A minibinder against a DUF4286 domain-containing protein

The starting design is a helical minibinder of 79 residues that lies against a helix of its target, a DUF4286 domain-containing protein from Xanthomonadales, and reaches across the loop and strand that follow. All structures and binding outcomes here are computed by a model rather than measured.

Target: MSAGVVYEVNLDLDAAIADDYRAWLGPHTREILALPGFLEARIHTQLDPPAEPGRVRLSVRYRLDRQESLDAYVRDHAPRMRADAVARFGDRFSATRRVLRED

Starting design: NNVSAGDLPFLEEFLDALAKGKDAAALIAIIKKHRATESLKEALKEVAAELWPEQYEDYSEALDYFFYEGRKKGLLRKQ

The two are predicted to dock like this:
């Protein structure tokens, strides 16, 4: 079988909104997990390196069956999903993203 | 790249709401209230690149989405 793809979203949160963000993140990841080709989603709190004072860092790892499924997500769904986060949390969070192939 | 003085109230209100994390309905209501034009989306992207450079990708895509929703609902003014 061809190797899957991991879509990794690394989040830096204002600690003041971290509880609200976590509460939103559960349903958000479940909505994404229902999309074609998404196999698994896992939420992690980053332990090392530690977050800067006043910040919380999370990582969400989505496992997908193939790159084409991620391309479709980015094309068809990501703008709405990213808009939802920005509309709720404003400038109190940031995200960086990596795409990894399972070897 | 034509931003007039008449556009400033929209830009200021929208950027403030975006920074504060107003919900999507509030952001679309600001587009409706001011009858924003599509060209103002690009002006907002330029300001977002200066204000939030580390988060620009998210803001840029969010702006695309909000203006797409505004256009779909017939809320934008054509130029």
């Amino acid at each position: 079988m061809s190797a899957g793809v991991v879509y990794e979203v690394n989040l830096d949160l204002d600690a003041a909104i971290a509880d609200d963000y976590r509460a939103w993140l559960g349903p958000h990841t479940r909505e994404i997990l229902a999309l074609p080709g998404f196999l698994e989603a896992r939420i992690h709190t980053q332990l090392d390196p530690p977050a800067e004072p006043g910040r919380v860092r999370l990582s969400v790892r989505y496992r997908l069956d193939r790159q084409e499924s991620l391309d479709a997500y980015v094309r068809d769904h990501a703008p709405r999903m990213r808009a939802d986060a920005v509309a709720r949390f404003g400038d109190r969070f940031s995200a960086t993203r990596r795409v990894l192939r399972e070897d | 790249n034509n931003v007039s003085a008449g556009d400033l109230p929209f830009l200021e209100e929208f950027l403030d709401a975006l920074a504060k994390g107003k919900d999507a309905a509030a952001l679309i209501a600001i587009i409706k209230k001011h009858r924003a034009t599509e060209s103002l989306k690009e002006a907002l992207k330029e300001v977002a690149a200066e204000l939030w450079p580390e988060q620009y990708e998210d803001y840029s895509e969010a702006l695309d989405y909000f203006f797409y929703e505004g256009r779909k609902k017939g809320l934008l003014r054509k130029q």

On binder helix 4, Y59, A62, Y65 and F66 cover a patch made by target P79, R80, A83 and V86. Binder E57 and E61 form salt bridges with target R82, and binder D58 with target R97. The end of helix 1 and the next loop hydrogen-bond through their backbone to target A87, D91 and R92. Each variant is built on and compared with the baseline, the best design so far.

1. G21A is predicted to diminish binding and is dropped. Binder G21 sits in a loop, grazing target V86 through G90 and R92, and with alanine the model cannot place the binder reliably. The methyl group may crowd the target or restrict the loop's shape.

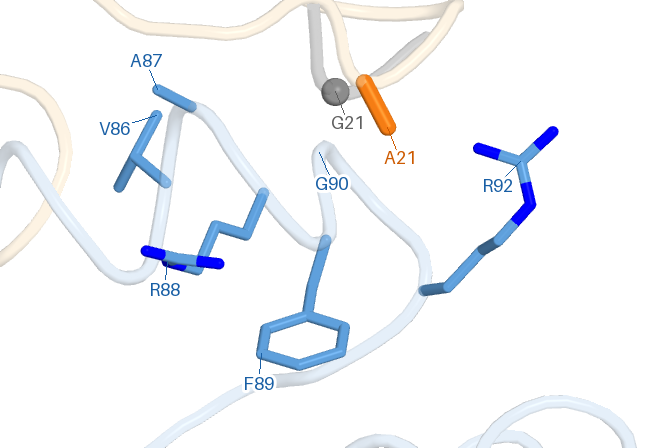
Binder G21A near target V86 through G90 and R92, with the old side chain gray, the new one orange and target residues blue. The close-ups each come from a single predicted structure, whose polar contacts are dashed; only those that persist from model to model count as bonds in the text.

2. L18I+L27K+Y65N is far inferior by the score, so the baseline stays. Binder L18 rests on target V86, L27 on target A87, and Y65 on target P79, R80 and A83. The variant has no dependable pose. Loss of nonpolar packing is a plausible cause, though no single change can be blamed.

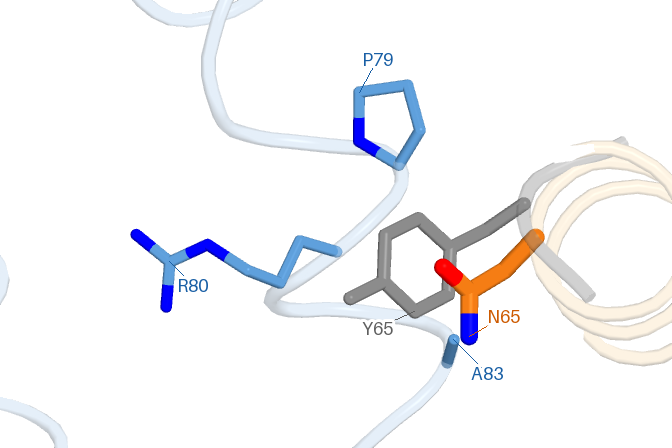
Binder Y65N beside target P79, R80 and A83, with the variant laid onto the earlier pose.

3. With Y59F+E61D, predicted affinity rises sharply, and this becomes the baseline. Binder Y59 hydrogen-bonds to the backbone of target G90 and D91, whereas F59 packs against both and keeps target V86. The shorter binder D61 retains the salt bridge to target R82 and adds packing on target P79. Binder Q55 also gains a hydrogen bond to the target D91 backbone, and E57 a salt bridge to target R97. Together, the smaller side chains may let helix 4 seat better.

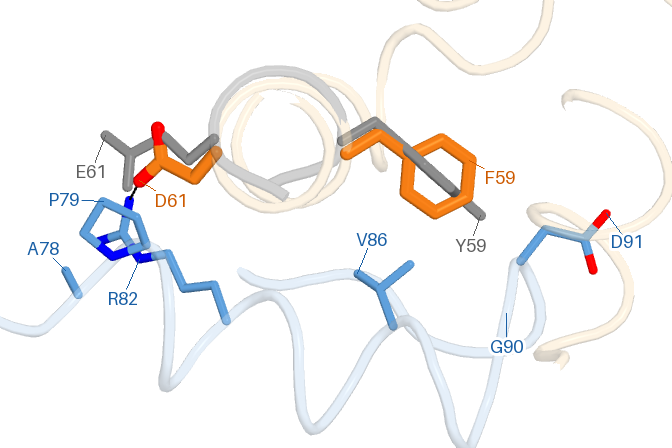
Binder Y59F+E61D with target P79, R82, V86, G90 and D91.

4. E54R is predicted to diminish binding greatly and is set aside. On helix 4, binder E54 brushes target S94 and A95, while arginine brushes only S94. Neighbouring binder Q55 loses its hydrogen bond to the target D91 backbone, which may contribute, but the contacts hardly explain so large a fall.

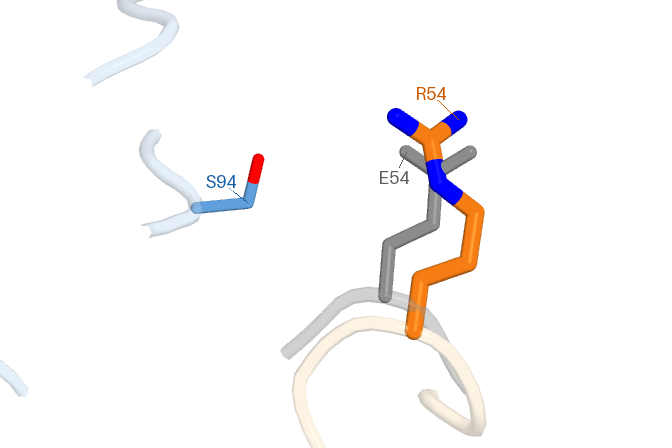
Binder E54R beside target S94.

5. Y68E is superior by the score and joins the baseline. Neither residue at this helix 4 position keeps contact with the target, so the contacts offer no explanation. Added negative charge might suit the arginine-rich site from a distance.

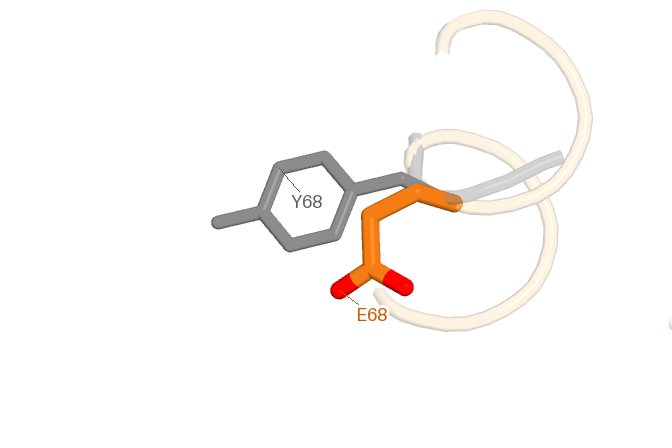
Binder Y68E, with no target residue close enough to draw.

6. Predicted affinity falls steeply with K20R+F59R, and neither change is kept. Binder position 20 holds its backbone hydrogen bond to target R92 either way. Binder R59 still meets target V86, but trades packing on G90 and D91 for a hydrogen bond to the G90 backbone. Despite new contacts elsewhere, binder W52 and Q55 lose hydrogen bonds to target D91, and E57 its bridge to target R97. A charge in place of the packed ring is the likelier cause.

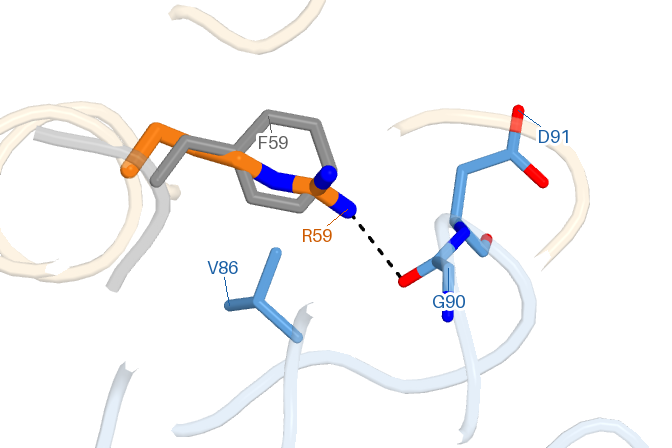
Binder F59R with target V86, G90 and D91.

7. G21L is far inferior by the score and is discarded. Where glycine only skims the target, leucine packs against target R88 and F89, but binder K20 loses its backbone bond to target R92, and F66 its contact with target A87. The added bulk seems to disturb how the loop sits.

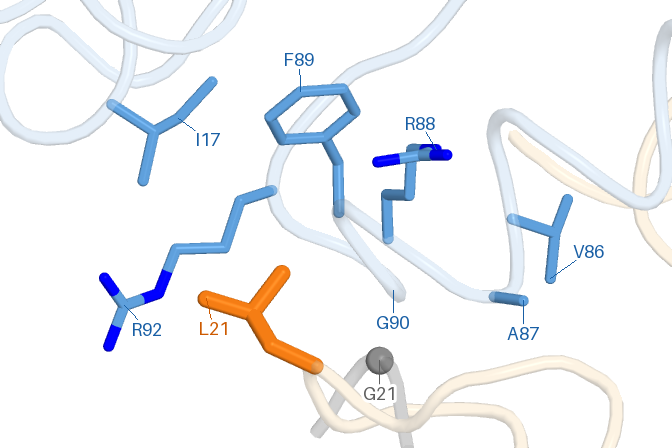
Binder G21L with target I17, V86 through G90, and R92.

8. For A19K+Y65Q+F66V, predicted affinity falls a long way, leaving the baseline unchanged. Binder A19 lies against target D91, while the Y65 and F66 rings cover target P79, R80, A83 and A87. No trustworthy pose emerges for the variant. Removing both rings probably costs packing on the target helix, although the lysine may also contribute.

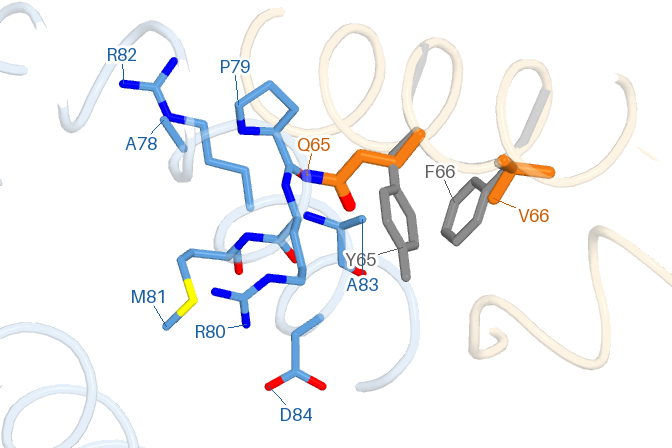
Binder Y65Q+F66V beside target A78 through D84, with the variant laid onto the earlier pose.

9. G6F+I28L leaves predicted binding about the same and is not carried forward. These positions, on binder helices 1 and 2, make no lasting target contact before or after, which fits the outcome.

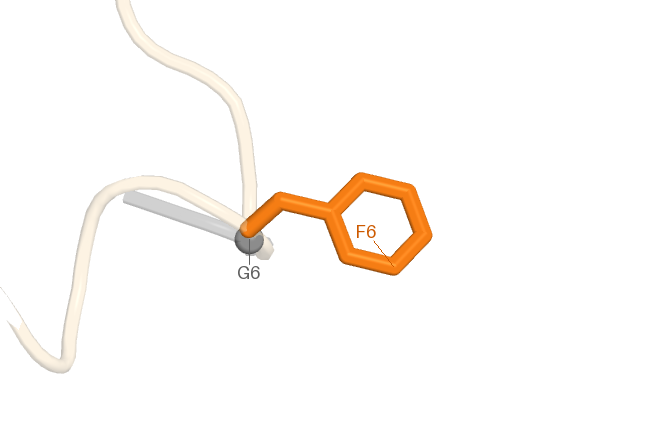
Binder G6F, with no target residue near enough to show.

10. F66W is predicted to diminish binding severely, so phenylalanine stays. Tryptophan keeps the packing on target A83 and A87 and adds V86, yet binder K20 loses its bond to target R92, and D61 its packing on target P79. The larger ring may shift the binder off those contacts.

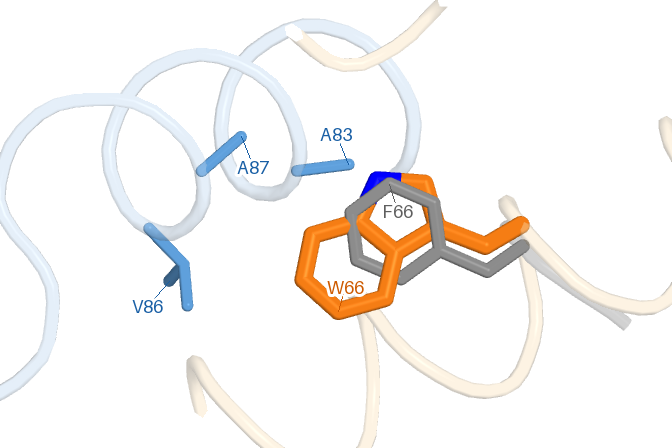
Binder F66W against target A83, V86 and A87.

11. A19S is roughly level by the score, and the baseline keeps alanine. At this helix 1 position, serine gives up packing on target D91 but preserves the hydrogen bond between their backbones, suggesting that the packing matters little.

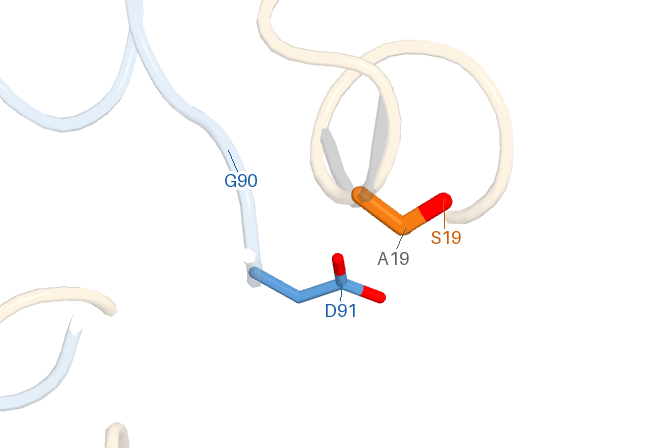
Binder A19S beside target G90 and D91.

12. With K22G+I31M, predicted affinity hardly moves, and the pair is not adopted. Binder K22 only grazes target A87, whereas G22 forms backbone hydrogen bonds with target A87 and R88. Binder position 31 stays out of the interface. Binder D61 loses its packing on target P79, so gains and losses may cancel.

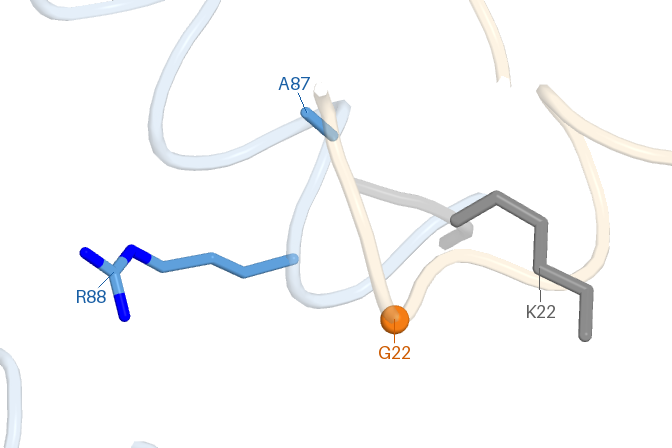
Binder K22G near target A87 and R88, with the old binder laid onto the new pose.

13. Q55V is far inferior by the score and is dropped. Binder Q55 hydrogen-bonds to the target D91 backbone and rests on target S94. Valine packs against both but has no polar group for that bond. Binder A19, K20 and E57 also lose their polar links to target D91, R92 and R82 respectively, so glutamine may help align the wider interface.

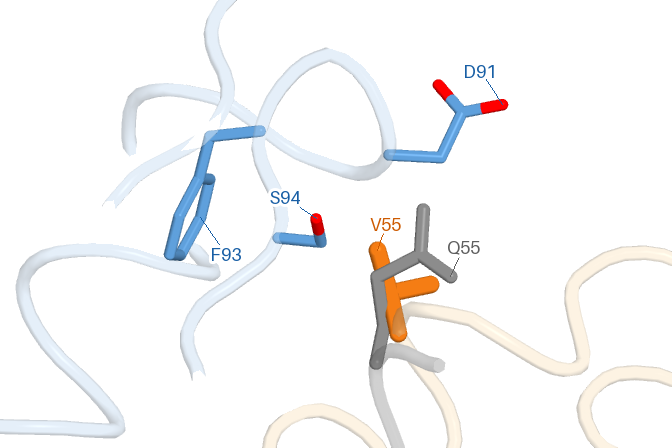
Binder Q55V with target D91, F93 and S94.

14. A19Y+G21I is predicted to diminish binding greatly, and the baseline holds. Binder Y19 packs on and hydrogen-bonds to target D91, though no longer backbone to backbone, and I21 makes no sustained contact. Binder K20 loses its bond to target R92, and K22 comes near that same positive residue. Loop distortion on replacing G21 would fit variants 1 and 7, but the tyrosine may share responsibility.

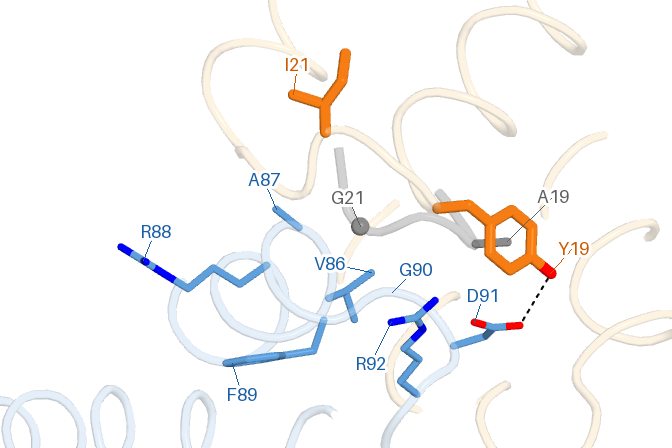
Binder A19Y+G21I with target V86 through R92.

15. With L27E+E54V+E57R, predicted affinity falls sharply, and none of the changes is kept. The binder adopts a different pose. Binder L27 lightly touches target A87, whereas E27 lies near the similarly charged target D84. Binder V54 packs on target S94, and R57 loses glutamate's salt bridges to target R82 and R97. Mismatched charge is a likely cause, though the changes are not separated.

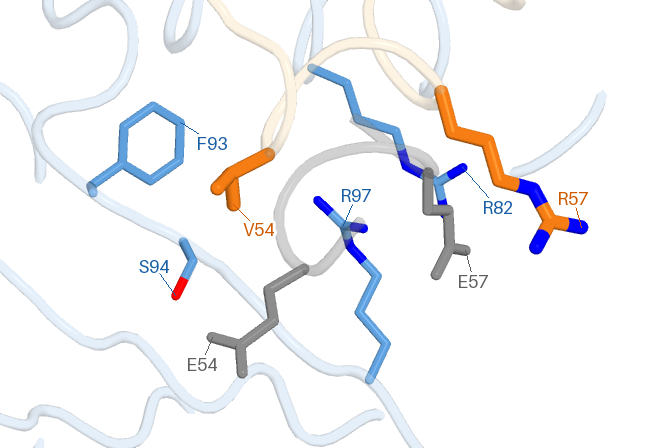
Binder E57R+E54V with target R82, F93, S94 and R97.

16. D23G+W52Y+E54R is predicted to boost binding and becomes the baseline. Binder D23 only skims target A87, while G23 makes a backbone hydrogen bond with it. Binder Y52 keeps tryptophan's packing on target D91 but loses its hydrogen bond, and binder R54 sits near the like-charged target R55. Binder L27 gains packing on target A87, and binder Q55 on target D91. Since E54R alone fares badly in variant 4, the benefit probably comes from one or both loop changes.

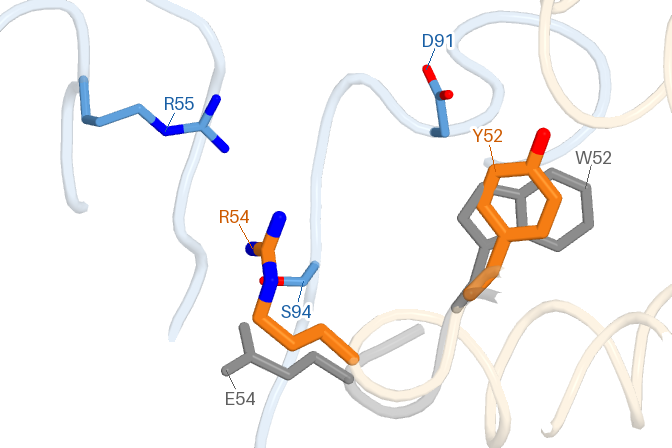
Binder E54R+W52Y with target R55, D91 and S94.

The best design overall is variant 16, which carries D23G+W52Y+E54R+Y59F+E61D+Y68E. It is far superior to the start by the score, and its interface is predicted with confidence.

Final design: NNVSAGDLPFLEEFLDALAKGKGAAALIAIIKKHRATESLKEALKEVAAELYPRQYEDFSDALDYFFEEGRKKGLLRKQ

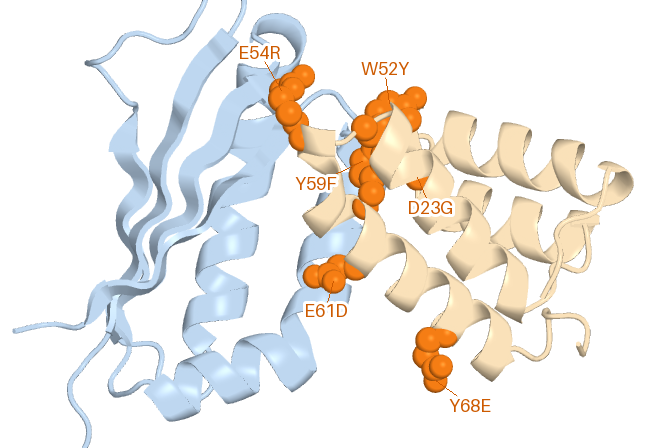
The final complex, with the target pale blue, the binder pale orange and side chains that differ from the start as orange spheres.

Against this target, the predictions favor a largely nonpolar face over target A83, V86 and A87, supplied by binder L18, L27, F59, A62, Y65 and F66. Phenylalanine is preferred to tryptophan at binder position 66 and does well at 59 alongside D61. They also favor acidic side chains at binder 57, 58 and 61, facing target R82 and R97, and glutamate at 68 outside the contact area.

Near the target loop, the predictions favor glutamine at binder 55, glycine at 21, and backbone hydrogen bonds from 19, 20 and perhaps 23. They disfavor added bulk at binder 21 or 66, E54R on its own, and combinations that put charge at 27 or 59, reverse it at 57, or remove the rings at 65 and 66.